Engineer: The target is the CID domain of human calcium homeostasis endoplasmic reticulum protein.

Its sequence is: ETQLDMNEFDNLLQPIIDTCTKDAISAGKNWMFSNAKSPPHCELMAGHLRNRITADGAHFELRLHLIYLINDVLHHCQRKQARELLAALQKVVVPIYCTSFLAVEEDKQQKIARLLQLWEKNGYFDDSIIQQLQSPALGLG

The starting design, a 74-residue minibinder, is: MSRRELERLFRRAARRYAREYRRDQGLPRDSAAEIRLDLDRGVIRIRLYAGGRVYELVLFYDEDDNEVYLNLSP

Modelled complex:
Amino acid sequence: ETQLDMNEFDNLLQPIIDTCTKDAISAGKNWMFSNAKSPPHCELMAGHLRNRITADGAHFELRLHLIYLINDVLHHCQRKQARELLAALQKVVVPIYCTSFLAVEEDKQQKIARLLQLWEKNGYFDDSIIQQLQSPALGLG
Amino acid sequence: MSRRELERLFRRAARRYAREYRRDQGLPRDSAAEIRLDLDRGVIRIRLYAGGRVYELVLFYDEDDNEVYLNLSP
Repeated sequence: ETQLDMNEFDNLLQPIIDTCTKDAISAGKNWMFSNAKSPPHCELMAGHLRNRITADGAHFELRLHLIYLINDVLHHCQRKQARELLAALQKVVVPIYCTSFLAVEEDKQQKIARLLQLWEKNGYFDDSIIQQLQSPALGLG
Repeated sequence: MSRRELERLFRRAARRYAREYRRDQGLPRDSAAEIRLDLDRGVIRIRLYAGGRVYELVLFYDEDDNEVYLNLSP
């Protein structure tokens, strides 16, 4: 039973994937907050991002730029105390980060690892999640 | 907030984040910094130069909270 316009979501994700400007990220973030009406809505959005980012064959730029969107959403979730959206993102962040980290060589891994450093500093995730992110091969199993 | 006040906010935040980054990364306190402001888009870019390397930071301005925060983007 879909209560979200995923075509609209994907239309907002594409400019983030292509150019990843602040305006593109803000538009995606605003859509997510406007549609974060209940825990199931938050889980649908988070699951959609997980599916897009972890898909076999996803380009590194797609993965990285959508993780930058997640990063911005996490910041705003903390500021607005949006617990349901934060919780939904917490459920998917391990496969998202670990798949993306393991798919690339060291130079690109360092770009992704900068996100983890920021997430630790900002306290978005508990110790269990952080430990999995710090050991990506173990995080995926 | 006036454009002048916004520019002061952005420059103050840029100096704070640059100082904290130099400290966290062990860079010289006086390492050269280039700060570029985009007041219209609310984006601040900082380049720090140390030991022949360039270190980049990106900050976003949040209009709702009137706050600058560290983000990562290309």

Where is the site?

Analyst: It lies mostly on target helices. It includes the hydrophobic I25, Y68, L115 and L118, the polar N71, D72, H75 and H76, and the basic K22, R79, R114 and K121, along with C20 in a loop. All the interfaces here are modelled, and the effects on binding are computed from them rather than measured.

Engineer: What do the binder mutations V43D and L72Y do?

Analyst: They are predicted to be tolerated, with no gain, so the start remains the best design so far. Aspartate on strand 2 rests against target K22 as valine did, and tyrosine on strand 4 keeps leucine's contacts with target Y68, R114 and L115.

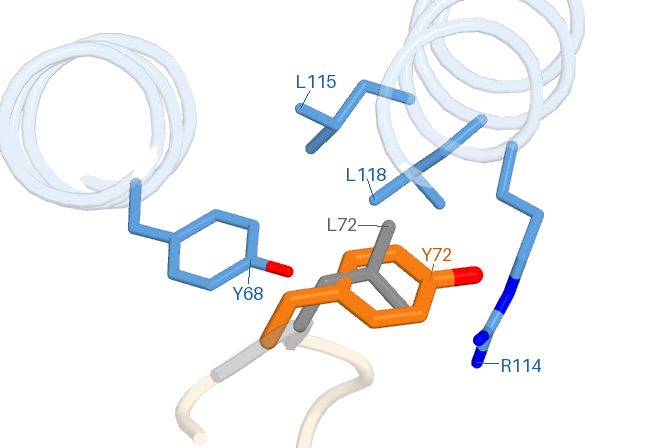
L72Y is shown with the old side chain gray, the new one orange, and target Y68, R114, L115 and L118 blue. Throughout, dashed lines are the polar contacts of just the one model drawn; the text follows the consensus of the predictions, so the two can differ.

Engineer: What about F60Y, D62Q and N71L?

Analyst: That variant is predicted to bind worse. In the start, binder F60 lies against target K22 and I25, binder D62 grazes target H76, and binder N71 hydrogen-bonds to target N71 and D72. Leucine's side chain cannot make those bonds, but the variant's placement is too uncertain to establish a cause.

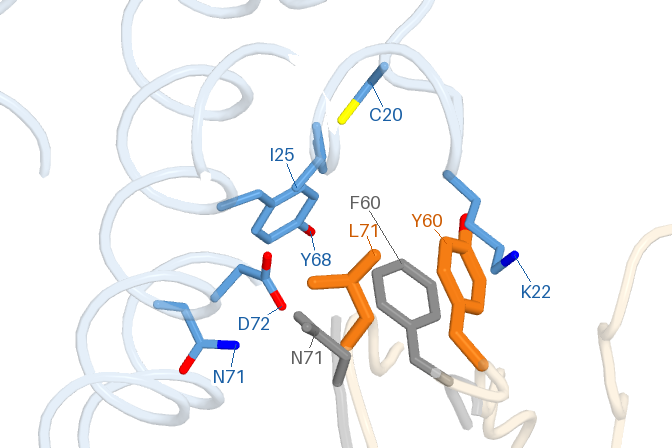
N71L and F60Y are shown with target K22, I25, N71 and D72.

Engineer: And F60I, D62L and Y69E?

Analyst: They come out behind in the prediction, with no reliable model of the complex. Binder Y69 originally hydrogen-bonds to target D72 and H76 and leans on H75. Glutamate might be repelled by that aspartate, though the other mutations could matter too.

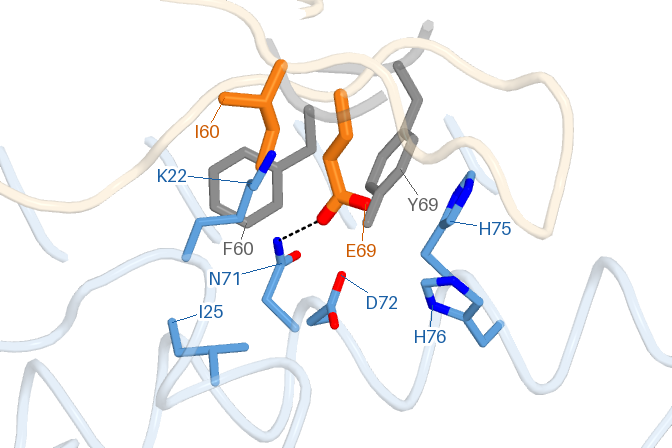
Y69E and F60I appear with target K22, I25, D72, H75 and H76.

Engineer: How do F60K and N71T fare?

Analyst: They come out about level in the prediction. Lysine trades contact with target I25 for a salt bridge to target D72, while threonine keeps the hydrogen bond to target N71 but loses that to D72. Gains and losses may cancel.

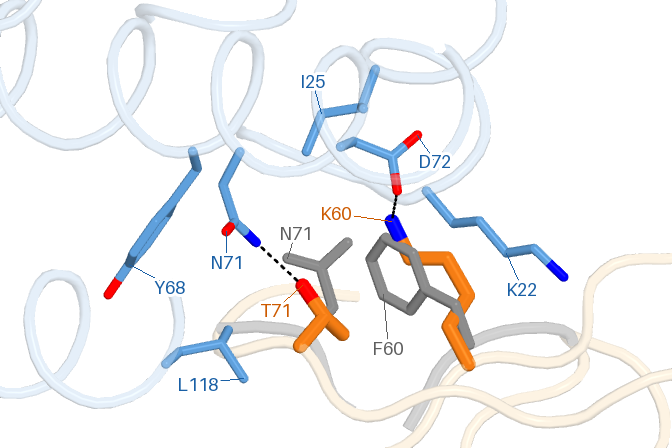
F60K and N71T are drawn with target K22, I25, N71 and D72.

Engineer: What happens with A33V, R41E and S73E?

Analyst: Predicted binding is about the same. Binder position 33 has no stable contact either way. Position 41 bonds to target K22 through its backbone, which survives the charge reversal, although the glutamate sits near the like-charged target D23. Binder E73 adds a backbone hydrogen bond to target Y68.

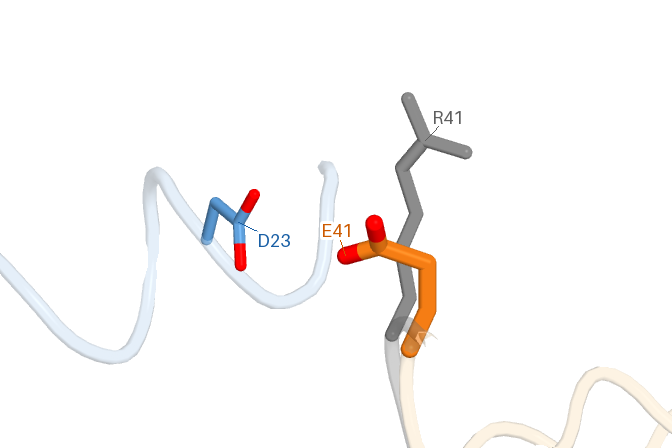
R41E is shown with target D23.

Engineer: And V43E with E56D?

Analyst: The pair is predicted to be tolerated, without advantage. Binder E43 gains a hydrogen bond to the backbone of target K22, while D56 lacks the backbone bond that E56 made to target R114, perhaps an even trade.

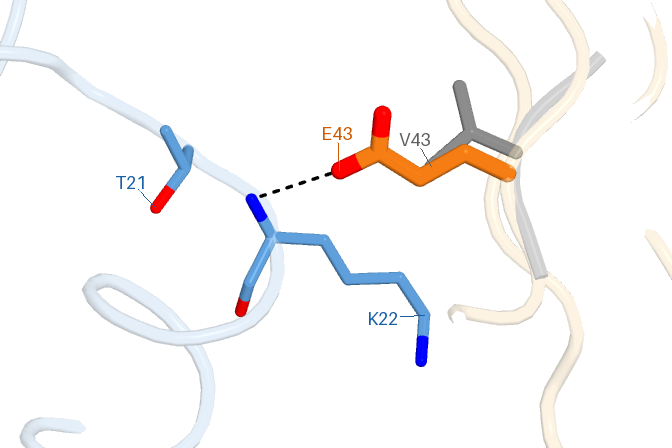
V43E appears with target T21 and K22.

Engineer: What of S31N, L72I and S73E?

Analyst: Together they are predicted to be damaging. Binder S31 and S73 had little or no contact, whereas L72 nestled against target Y68, R114 and L115. Isoleucine branches nearer the backbone and might fit less well, but there is no dependable structure to check.

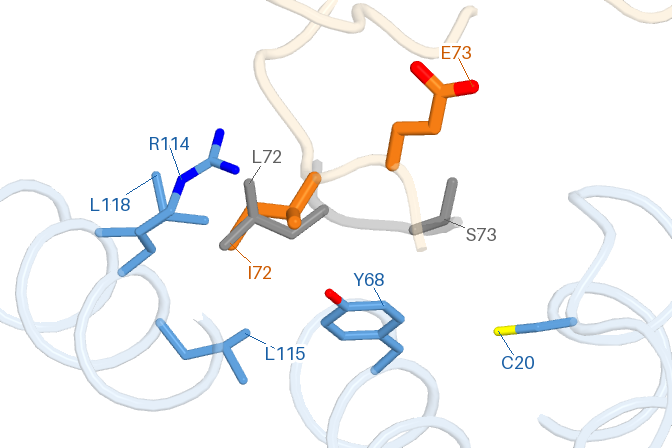
L72I and S73E are shown with target Y68, R114, L115 and L118.

Engineer: Suppose L72I comes with D65W instead?

Analyst: This variant is also predicted to bind worse, and its placement is unresolved. Tryptophan cannot form the salt bridge from binder D65 to target R79. L72I is common to both setbacks, which is suggestive, but it never appears alone.

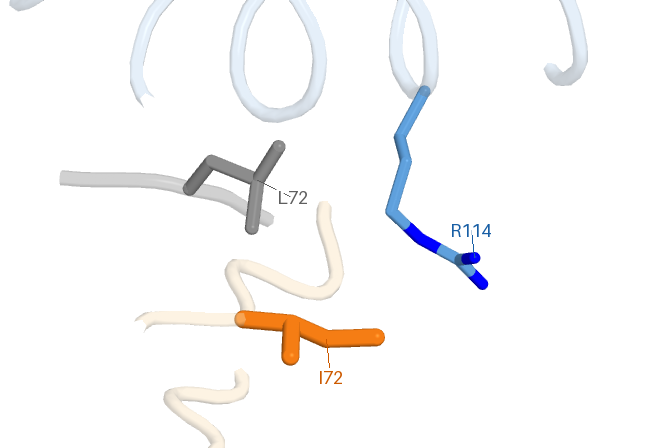
L72I is drawn with target R114, the old binder overlaid on the new pose.

Engineer: How about F60Y with L72W?

Analyst: The prediction is essentially unchanged. Tyrosine keeps contact with target K22 but not I25, and tryptophan keeps target Y68 but not R114 or L115. Binder S73 now meets target R114, which may compensate.

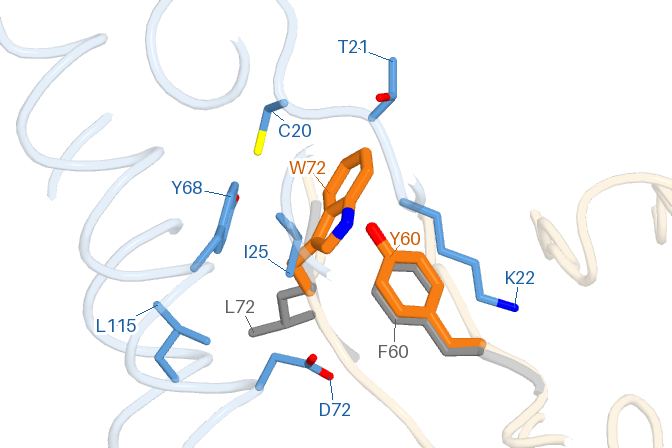
F60Y and L72W appear with target K22, I25, Y68 and L115.

Engineer: And Y61Q, D65E and P74R?

Analyst: They are predicted to be tolerated, so the start still stands. Binder Q61 keeps the backbone bond to target K22, and E65 touches target R79 without the salt bridge. Arginine gives up proline's packing with target C20, H65 and Y68 for a backbone bond to target R114, near the like-charged K111.

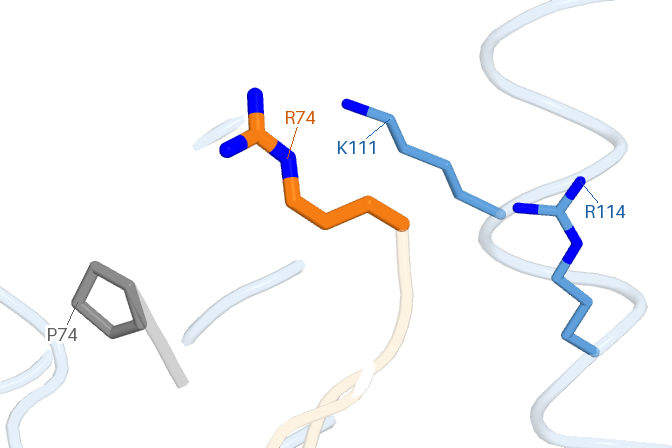
P74R is shown with target K111 and R114, the old binder overlaid on the new pose.

Engineer: What do N71A and L72Q give?

Analyst: This variant is predicted to bind far better and becomes the best design so far. Alanine gives up asparagine's hydrogen bonds to target N71 and D72. Glutamine stays against target Y68 and L115 and meets L118 instead of R114, while binder S73 gains a hydrogen bond to the backbone of target C20. The pair may let strand 4 settle more comfortably, though the contacts hardly explain so large a gain.

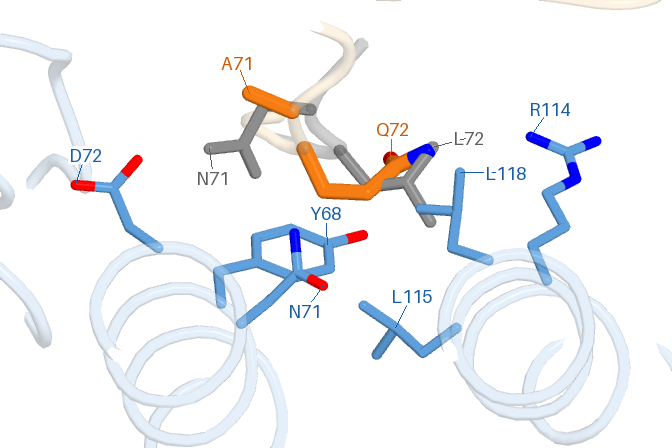
L72Q and N71A are drawn with target Y68, N71, D72, R114, L115 and L118.

Engineer: With those carried forward, what do A33V and E56G do?

Analyst: They come out far behind in the prediction. Binder position 33 still has no lasting contact, and E56 only brushed target R114. Elsewhere, salt bridges from binder D24 to target K121 and binder D65 to target R79 disappear. Glycine may loosen strand 3, an indirect effect that remains a guess.

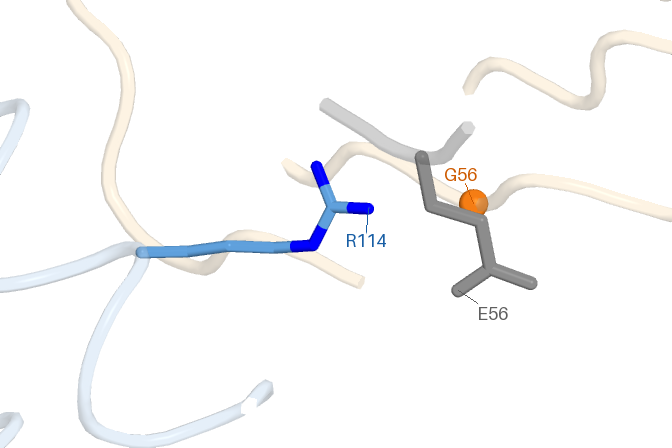
E56G appears with target R114.

Engineer: What about Y61W, Q72E and P74V?

Analyst: That variant is predicted to bind far worse. Binder W61 retains the backbone bond to target K22, but glutamate loses target L115 and L118, and valine meets target K111 instead of C20, H65 and Y68. Binder S73 also loses its bond to target C20, suggesting a poorly seated tail.

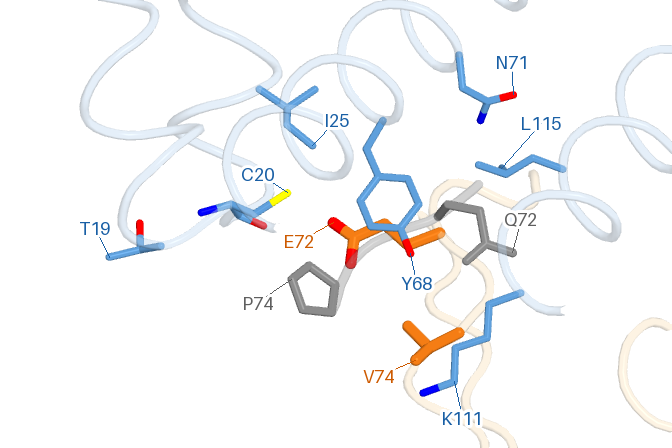
Q72E and P74V are shown with target C20, Y68, K111 and L115.

Engineer: And D65Q, E67D and P74L?

Analyst: They are predicted to be damaging. Binder D65 and E67 each formed a salt bridge with target R79, which neither the neutral glutamine nor the shorter aspartate preserves. Leucine keeps only target Y68 of proline's partners. Either loss could contribute.

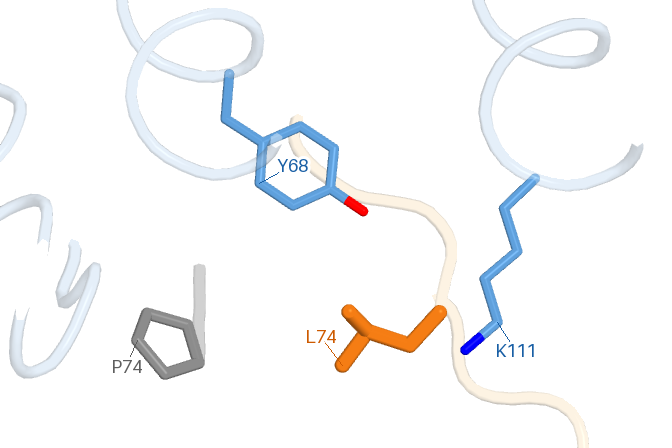
P74L is drawn with target Y68 and K111, the old binder overlaid on the new pose.

Engineer: How does F60D with Q72L fare?

Analyst: It falls far behind in the prediction, without a trustworthy arrangement of the complex. Aspartate replaces the ring that covered target K22 and I25, and its charge may suit that nonpolar contact poorly. Its effect cannot be separated from the return to leucine at binder position 72.

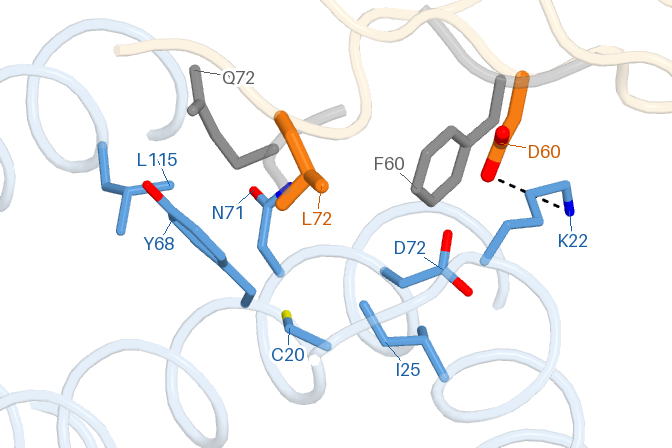
Q72L and F60D appear with target K22, I25, Y68, D72 and L115.

Engineer: What happens with D65Y and L70V?

Analyst: The variant is predicted to bind worse. Tyrosine replaces the salt bridge to target R79 with packing and a bond to its backbone. Valine keeps leucine's contact with target L118 and adds a backbone bond to target N71. However, the binder shifts and its Q72 leaves target L115 and L118, possibly outweighing those gains.

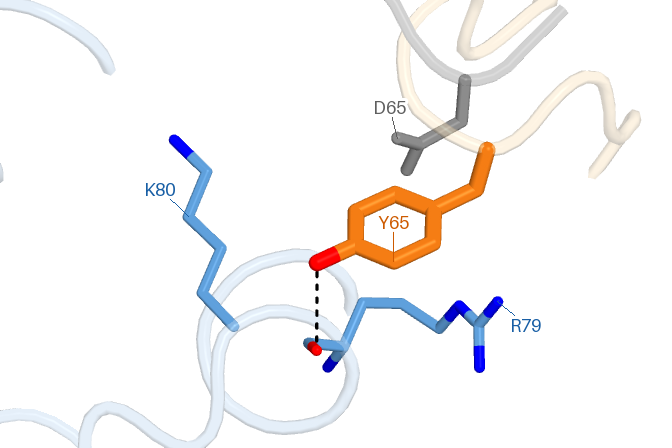
D65Y is shown with target R79 and K80.

Engineer: And D24I, D62H and S73M?

Analyst: They are predicted to be severely damaging. Isoleucine cannot keep binder D24's salt bridge to target K121, methionine lacks the hydroxyl that bonded to target C20, and histidine replaces a residue skimming target H76. The new contacts are too uncertain to assign blame.

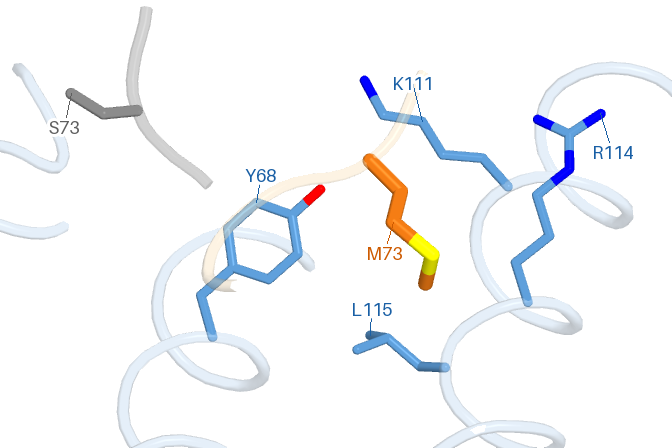
S73M appears with target Y68, K111, R114 and L115, the old binder overlaid on the new pose.

Engineer: What of D65E, L70V and S73I?

Analyst: They come out far ahead in the prediction, giving a new best design so far. Glutamate touches target R79 without a salt bridge, and valine again adds a backbone bond to target N71. Isoleucine trades serine's bond to target C20 for a backbone bond to target Y68 and packing against R114, L115 and L118. It thus covers the leucines that binder Q72 vacates, plausibly a better hydrophobic match, though the gain belongs to the mutations together.

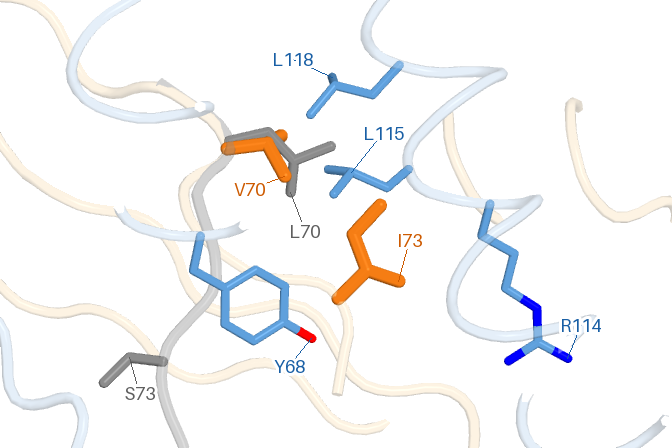
S73I and L70V are drawn with target Y68, R114, L115 and L118, the old binder overlaid on the new pose.

Engineer: Building on that, what do Y21F, R29A and D64E do?

Analyst: They are predicted to be slightly advantageous and are kept. Phenylalanine on helix 1 rests against target R114, which tyrosine scarcely reached. In the binder's loops, position 29 has no stable contact and E64 just grazes target K80. The added packing may help, but it is not isolated.

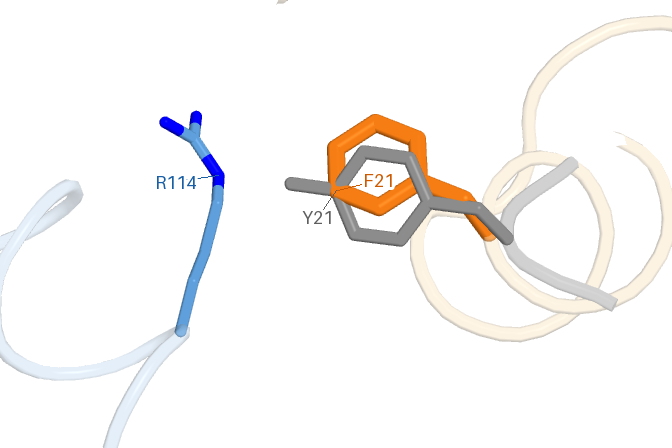
Y21F is shown with target R114.

Engineer: Which design is best overall?

Analyst: That one, carrying Y21F, R29A, D64E, D65E, L70V, N71A, L72Q and S73I. It is predicted to bind far better than the start, with a confidently modelled interface.

Its sequence is: MSRRELERLFRRAARRYAREFRRDQGLPADSAAEIRLDLDRGVIRIRLYAGGRVYELVLFYDEEENEVYVAQIP

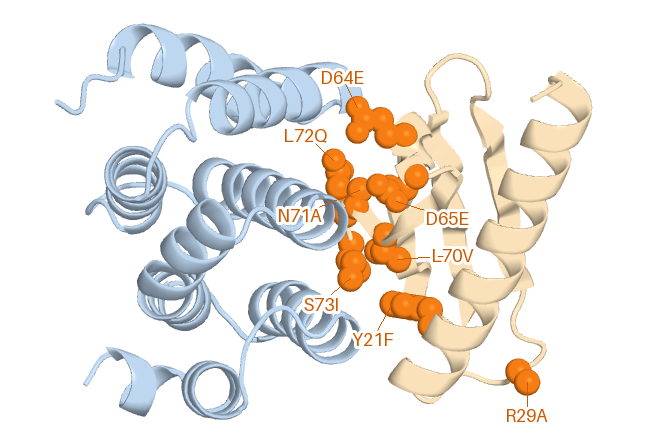
The final complex shows the target in pale blue, the binder in pale orange, and side chains changed from the start as orange spheres.

Engineer: So what does this target want from a binder?

Analyst: The predictions favor a strand 4 and tail that combine backbone hydrogen bonds with nonpolar packing. Binder V70 and the small A71 bond to target N71, Q72 reaches target C20 and Y68, and the aliphatic V70 and I73 lie against target L118 and R114 respectively.

They also favor aromatic rings at binder F60 against target K22 and I25, binder Y69 against target D72 and H75, and perhaps binder F21 against target R114, although lysine is tolerated at 60. Acids suit the basic residues, with binder E20 and D24 pairing with target K121, and binder E67 with target R79.

The combinations to avoid include those that strip the charge from binder position 24, 62 or 65, or put an acid at 60, 69 or 72, glycine at 56, or isoleucine at 72. Each of those mutations comes with others, so the predictions speak more firmly about the sets than about any single residue.